# A minibinder for Aquificaceae cytochrome c

## The starting design

The target is a cytochrome c from Aquificaceae: MRFLLVMLLSSISLFAQENLTMKQVMQLVNQSAVKVLEGFLLNNDRMVIEGAREIAEHPKPAGGPLRYIEPSKREEFVKLVRGFEEQVHGGSQRIIELMKEGKREEAFKEYFRVLQGCTACHRIFRDGR

The starting design is a 63-residue helical minibinder: SEYERIKREFVADMAEARQERRRRAALAAGDLAGLFAPNEPTPEELAQQRELFAFYLRYMQGQ

Predicted structure:
Amino acid sequence: MRFLLVMLLSSISLFAQENLTMKQVMQLVNQSAVKVLEGFLLNNDRMVIEGAREIAEHPKPAGGPLRYIEPSKREEFVKLVRGFEEQVHGGSQRIIELMKEGKREEAFKEYFRVLQGCTACHRIFRDGR
Amino acid sequence: SEYERIKREFVADMAEARQERRRRAALAAGDLAGLFAPNEPTPEELAQQRELFAFYLRYMQGQ
């Protein structure tokens, strides 16, 4: 019974990851962003690095992100998404590198730049600005 | 292939965007014929779409 439940939960998680909606992807990324913040506040370097890696390696939604963007904004999204991804993905990788070098304050400043990328994209494509 | 899937999905999503843009323009102009016009891209739209796909492909492949 217990191993069957664990196998079913693992299968559901894997299947859900392959069929994730944009909202579910953003919920996962949000959880990871909170983990990074908690790692900084607790002085837990492993926690910061794990959260940052999860952000850098987040899955894409099923069918790609374009279908979740209002049709009138899709061209603008394609033009801007690479830059937002570099700020978020590249910034998260820099957090990992800085933490491994013991540069915790610099890593924390980079974390704010990552959050700025998140909110900038949301402002334009989710919140209508 | 993954490339072909990404390309098909991108083309479909951009076609939907083109259709919606043209529908809105036709409604604003009172152009009933435009509402039912085929949704074929112009040569310029195709060229722009190819350029945009290059950026999108890098994003989808986790660059």

All structures and binding outcomes described here come from computer prediction, not measurement.

Binder helix 1 lies along target Leu66, Arg67, Pro71, Arg74 and Glu75, making both packing contacts and salt bridges. Helix 3 covers target Lys60, Pro65 and the helical face from Glu75 to Glu85. Every mutation is in the binder, and each trial is built on and compared with the baseline, the best design up to that point.

## Helix 1 beside target Arg67

Trial 1 makes Glu9Asp, where the glutamate rests against target Gly63. According to the prediction, the variant binds better than the starting design. Asp9 packs against target Arg67 and forms a salt bridge with it, so the shorter side chain probably places the same negative charge more usefully. The variant becomes the baseline.

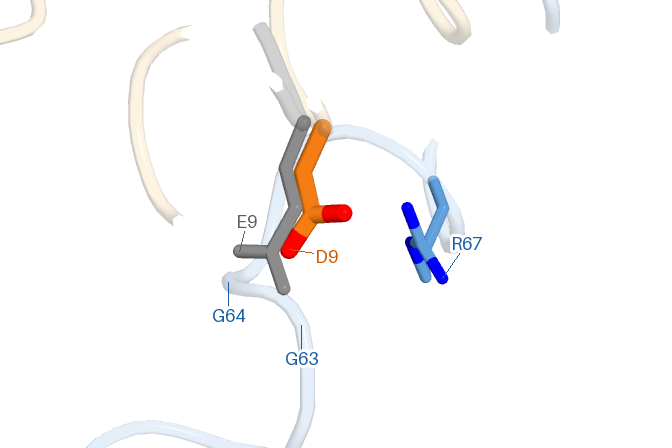
Glu9Asp near target Gly63, Gly64 and Arg67, with the old side chain gray, the new one orange and target residues blue. Throughout, dashed lines are the polar contacts of just the one model drawn; the text follows the consensus of the predictions, so the two can differ.

Trial 2 combines Asp13Glu, Gln19His and Gln48Arg. Asp13 packs against target Leu66 and Arg67, forms a salt bridge with Arg67 and hydrogen-bonds to its backbone, and has a backbone hydrogen bond with target Arg74. Gln19 has no steady contact, and Gln48 grazes target Glu75. The predicted effect is much weaker binding. Arg48 gains a salt bridge to Glu75, but Glu13 loses both polar links to Arg67. Its extra length may misplace the carboxylate, though the mutations are not separated.

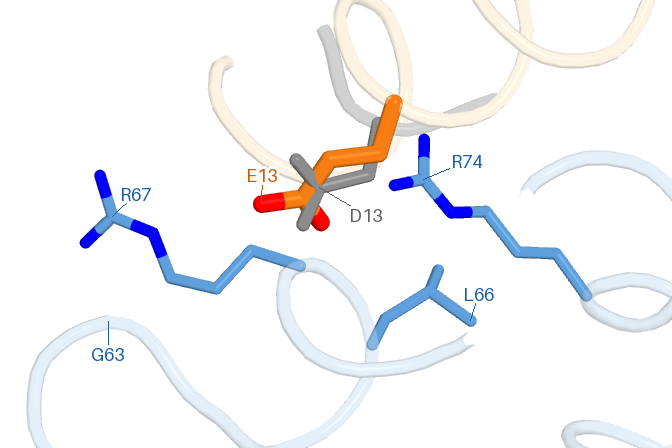
Asp13Glu beside target Leu66, Arg67 and Arg74.

## Helix 3 and positions outside the interface

Trial 3 introduces Ala33Glu, Glu40Ile and Phe55Leu. Ala33 in helix 2 and Glu40 in a loop make no lasting target contact, while Phe55 brushes target Val78 and Arg82. The variant shows improved predicted binding. Contacts at these positions stay the same, leaving the gain unexplained. All three mutations enter the baseline.

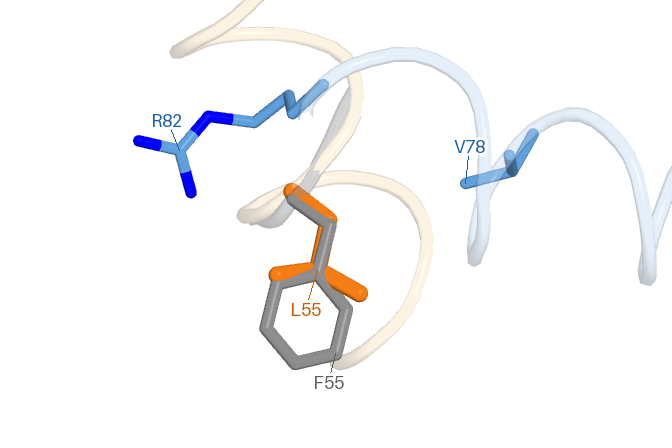
Phe55Leu near target Val78 and Arg82.

Trial 4 tests Gln48Asn, at a residue lightly touching target Glu75 and Lys79. In silico, affinity is about level with the baseline. Asn48 hydrogen-bonds to Glu75, but an exposed bond competes with water and may add little. The baseline keeps Gln48.

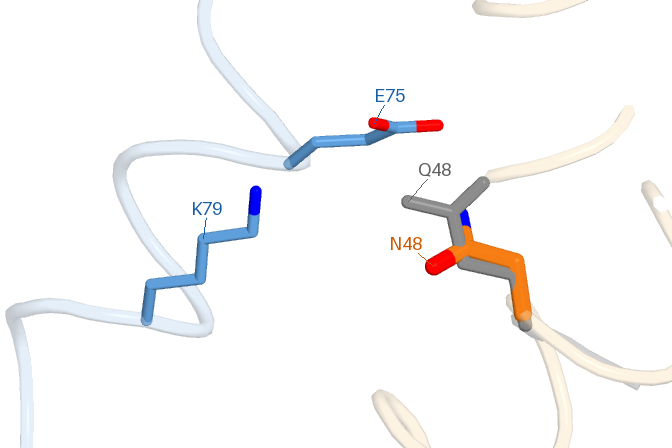
Gln48Asn near target Glu75 and Lys79.

## The helix faces from target Lys60 to Glu85

Trial 5 combines Phe10Leu, Asp13Trp and Leu55Phe. Phe10 lies against target Leu66, Asp13 holds target Arg67, and Leu55 skims target Val78 and Arg82. The computed outcome is a large loss, and no reliable pose emerges. Tryptophan cannot form the salt bridge and may crowd the site, although the other mutations could contribute.

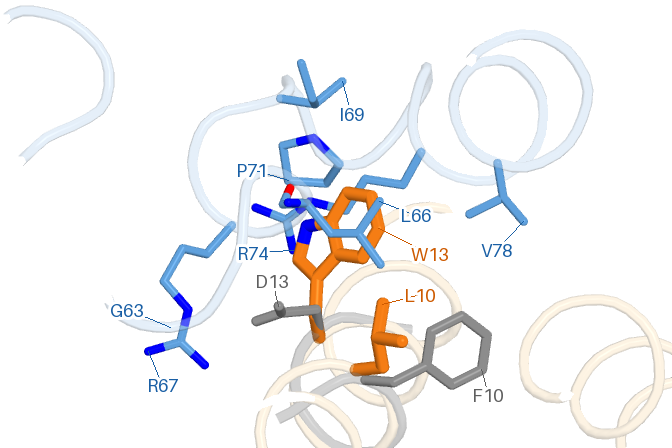
Asp13Trp and Phe10Leu, laid onto the earlier design's pose, near target Leu66, Arg67, Arg74 and Val78.

Trial 6 makes Ala17Trp, Leu55Trp and Arg58Tyr. Ala17 sits against target Pro71, Leu55 is at the interface edge, and Arg58 packs against target Arg82 despite their like charges. Predicted binding falls sharply. Trp17 spreads over target Pro71, Ser72, Arg74 and Glu75, while Trp55 and Tyr58 meet Arg82, which binder Tyr59 no longer does. The added bulk may disturb the fit despite the wider contact.

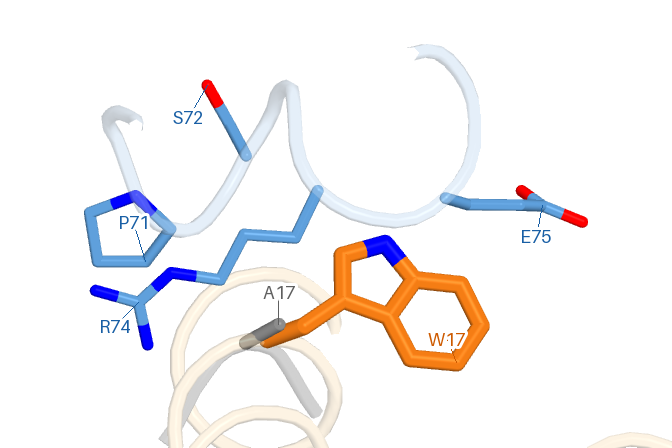
Ala17Trp beside target Pro71, Ser72, Arg74 and Glu75.

Trial 7 pairs Phe10Trp with Tyr59Gly. Phe10 contacts target Leu66, and Tyr59 spans target Lys60, Pro65, Val81, Arg82 and Glu85. The prediction has this variant binding far worse than the baseline. Trp10 adds contact with target Val78, but Gly59 leaves the tyrosine's patch almost bare. Lost packing and glycine's weak helix preference are plausible causes.

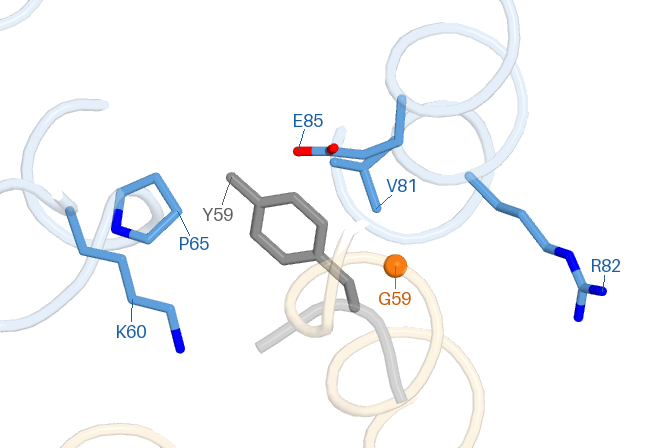
Tyr59Gly opposite target Lys60, Pro65, Val81, Arg82 and Glu85.

Trial 8 makes Asp13Phe and Tyr59Phe, changing the partner of target Arg67 and the ring beside target Pro65. The predicted result is a steep reduction in binding. Phe59 keeps most of the tyrosine's contacts, except with target Arg82. Phe13 still packs but loses the polar links to Arg67, and binder Asp9 stops packing there too. This points toward position 13 without clearing position 59.

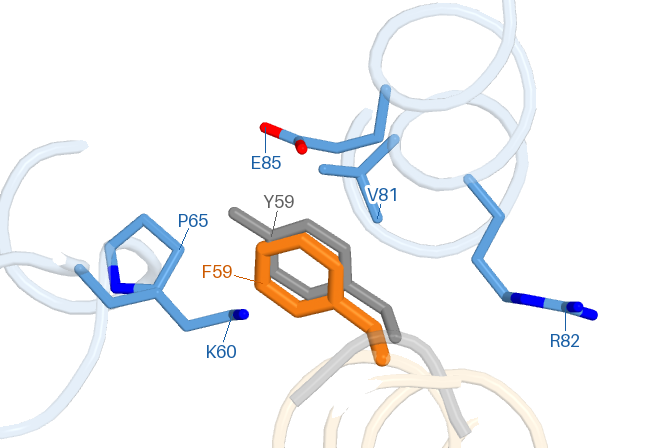
Tyr59Phe beside target Lys60, Pro65, Val81, Arg82 and Glu85.

Trial 9 combines Phe10Met, Arg21Met and Tyr59Ala. Phe10 and Tyr59 cover target Leu66 and Pro65, respectively, while Arg21 has no steady contact in this baseline. The variant shows greatly reduced predicted binding and lacks a dependable pose. Removing aromatic rings from both contacting helices may leave too little packing to seat the binder.

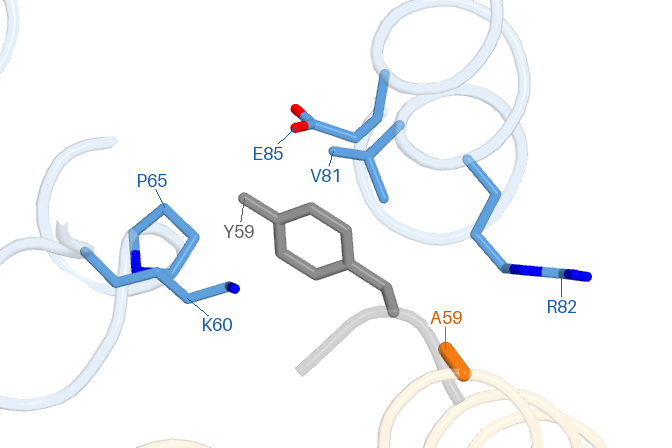
Tyr59Ala, laid onto the earlier design's pose, near target Lys60, Pro65 and Val81.

## Helix 1 near target Pro71 and Glu75

Trial 10 pairs Ala17Asp with Arg24His. Ala17 contacts target Pro71, and Arg24 just reaches target Ser72. In silico, affinity drops far below the baseline. Asp17 packs against target Pro71 and Arg74 but brings negative charge close to target Glu75, a likely source of repulsion. His24 makes no steady contact, and binder Asp13 loses its hydrogen bond to the target Arg67 backbone.

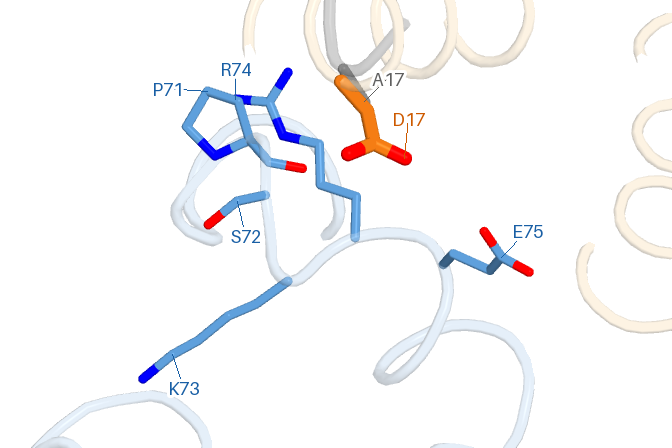
Ala17Asp beside target Pro71, Arg74 and Glu75.

Trial 11 tests Met14His, where methionine packs against target Leu66 and Glu75. The computed outcome is a large loss, with no trustworthy pose. A rigid, polar ring probably cannot fill the space beside Leu66 as a flexible, nonpolar chain does.

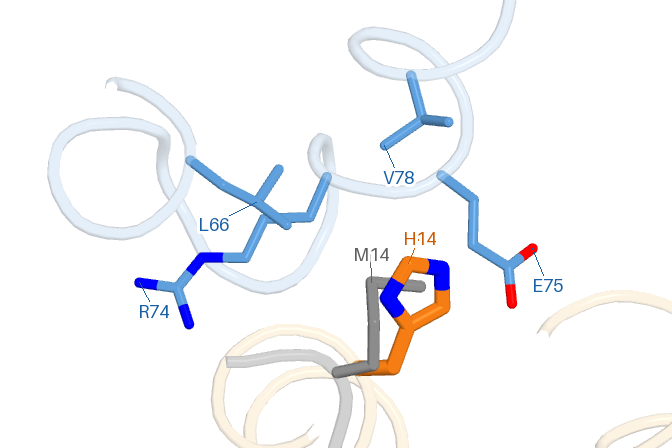
Met14His, laid onto the earlier design's pose, near target Leu66, Arg74, Glu75 and Val78.

## Contacts around target Pro65 and Leu66

Trial 12 makes Met60Trp, replacing a side chain that lies against target Lys60 and Pro65. Predicted binding goes down. Trp60 keeps Lys60 and reaches target Gly64 but leaves Pro65, and binder Tyr59 loses contact with target Arg82. The large ring seems to follow this surface less well than methionine.

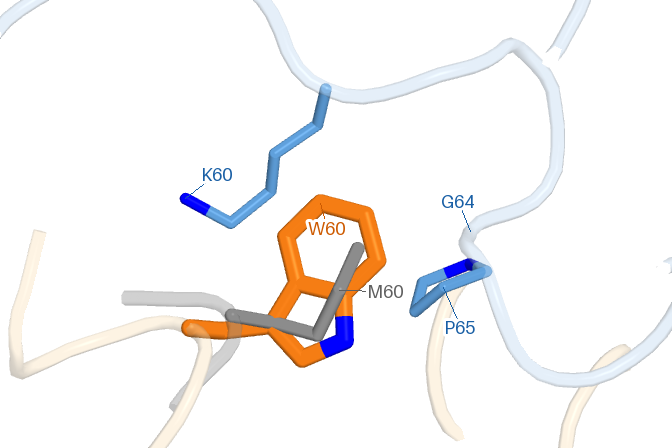
Met60Trp beside target Lys60, Gly64 and Pro65.

Trial 13 combines Asp13Leu, Tyr59Trp and Gln63Arg. Asp13 pairs with target Arg67, Tyr59 covers the patch around target Val81, and the terminal Gln63 packs against and hydrogen-bonds to target Glu85. According to the prediction, the variant binds much worse than the baseline. Trp59 retains the tyrosine's partners, and Arg63 gains a salt bridge to Glu85 and a hydrogen bond to target His89, though it nears the like-charged target Lys60. Leu13 gives up the polar links to Arg67, which may outweigh these additions.

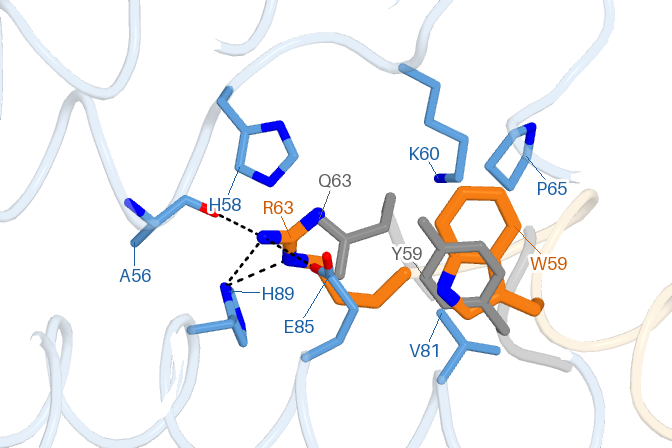
Tyr59Trp and Gln63Arg near target Lys60, Pro65, Val81, Glu85 and His89.

Trial 14 tests Tyr56His, at a ring packed against target Pro65, Leu66 and Val78. The predicted effect is a major weakening. His56 keeps only Leu66, while binder Met14 loses Leu66, Met60 loses Pro65, and Asp13 loses its bond to the target Arg67 backbone. The smaller, more polar ring apparently underfills a hydrophobic patch that supports both helices.

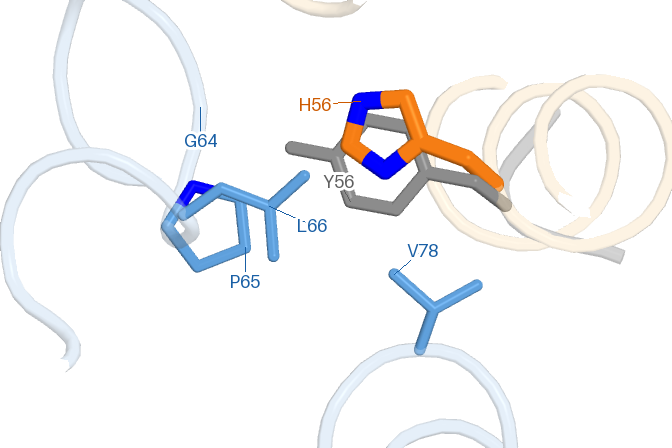
Tyr56His beside target Pro65, Leu66 and Val78.

## Polar contacts of helices 1 and 3

Trial 15 makes Asp13Asn, at the aspartate that forms a salt bridge and hydrogen bond with target Arg67. The variant shows far weaker predicted binding, and its pose is uncertain. Asparagine is nearly the same size but neutral, so the charge appears important. Together with Asp13Glu, this suggests that reach and charge both matter.

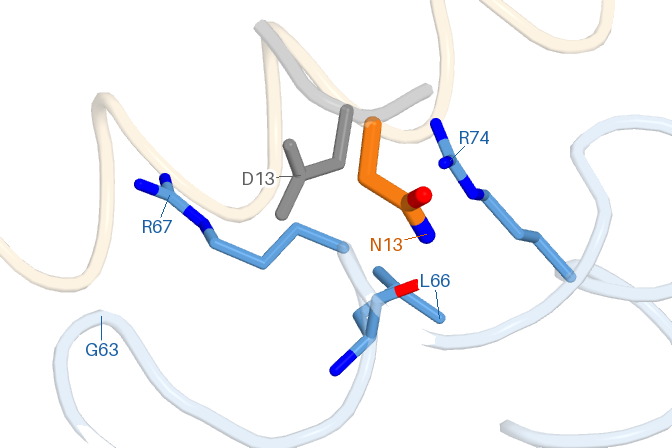
Asp13Asn, laid onto the earlier design's pose, near target Leu66, Arg67 and Arg74.

Trial 16 combines Asp13Gly, Tyr59His and Gln63Thr, whose original residues engage target Arg67, the Val81 patch and Glu85, respectively. In silico, affinity declines steeply, and the binder cannot be placed reliably. Losing the charge at position 13 could suffice, so little can be concluded about the other mutations.

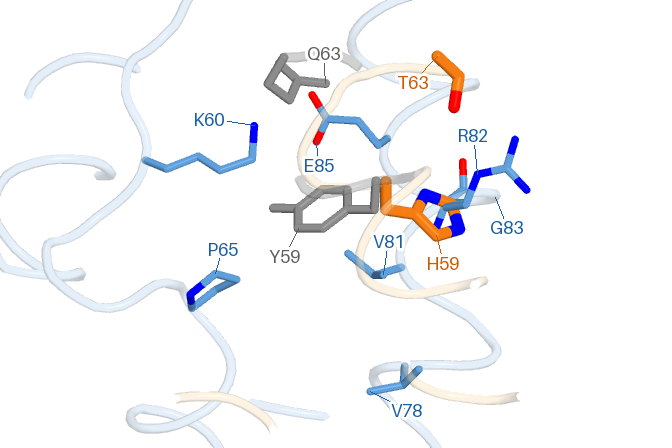
Tyr59His and Gln63Thr, laid onto the earlier design's pose, near target Pro65, Val81, Arg82 and Glu85.

Trial 17 pairs Gln48Asn with Gln49Glu. Gln48 grazes target Glu75 and Lys79, and Gln49 has no lasting contact. The computed outcome is a gain over the baseline. Asn48 again hydrogen-bonds to Glu75, and binder Gln63 gains a backbone hydrogen bond with target Arg82. Since Gln48Asn alone makes little difference, Glu49 seems responsible, by itself or with Asn48. It makes no steady target contact, so the mechanism is unclear. Both mutations enter the baseline.

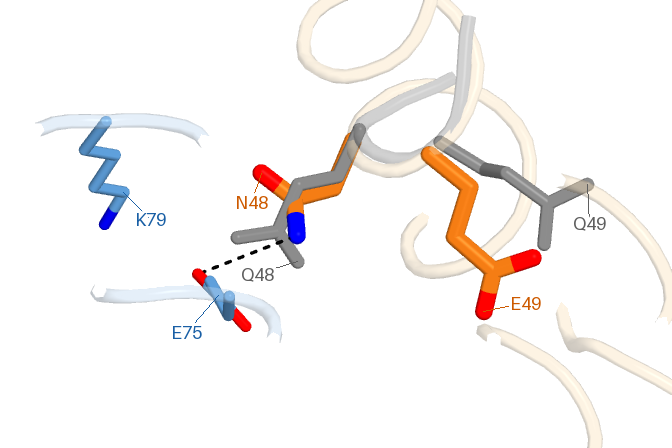
Gln48Asn and Gln49Glu near target Glu75 and Lys79.

Trial 18 combines Asp13Asn, Glu16Leu and Tyr59Ala. Asp13 and Glu16 form salt bridges with target Arg67 and Arg74, respectively. Glu16 also contacts target Pro71, and Tyr59 covers the Val81 patch. Predicted binding goes down substantially. The pose shifts, both salt bridges disappear, and Ala59 packs only against Val81. Weakened attachment at both helices probably accounts for the result.

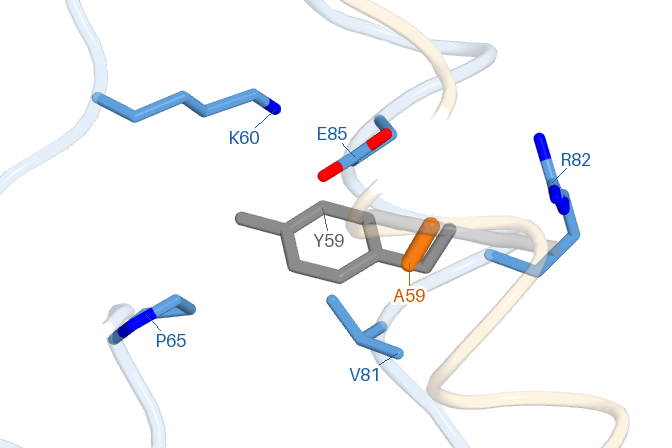
Tyr59Ala opposite target Lys60, Pro65, Val81, Arg82 and Glu85.

## The final design and the target's preferences

The best design comes from trial 17 and carries Glu9Asp, Ala33Glu, Glu40Ile, Gln48Asn, Gln49Glu and Phe55Leu. It is predicted to bind far better than the starting design, with a confidently modelled interface.

Its sequence is: SEYERIKRDFVADMAEARQERRRRAALAAGDLEGLFAPNIPTPEELANERELFALYLRYMQGQ

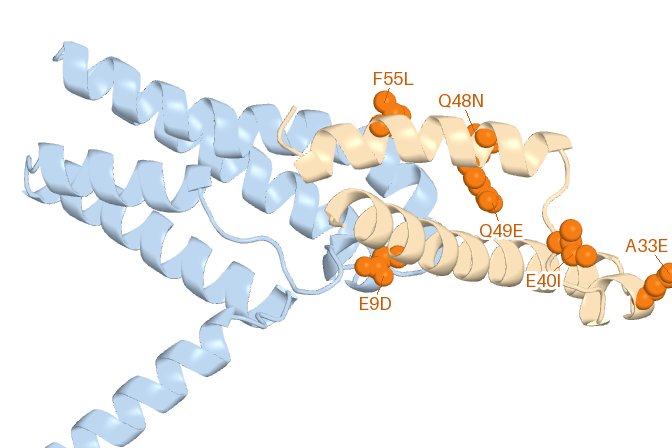
The final complex, with the target pale blue, the binder pale orange and side chains that differ from the start as orange spheres.

The predictions favor short acidic side chains at binder positions 9 and 13, facing target Arg67. They also favor a hydrophobic center, with binder Tyr56 over target Pro65, Leu66 and Val78, and flexible methionines at 14 and 60 on either side. Evidence for keeping Phe10 against target Leu66, a small Ala17 against Pro71, an acidic Glu16 beside Arg74 and a large aromatic Tyr59 across the Val81 patch is less direct, because those positions change only in combinations.

The predictions disfavor neutralizing or lengthening Asp13, placing histidine at 14 or 56, and enlarging Met60 to tryptophan. More tentatively, they argue against bulk or negative charge at 17 and a small residue at 59. Changes at or beyond the interface edge can improve predicted binding, but new contacts do not make up for disturbing the Arg67 pairing or the central packing in any of these trials.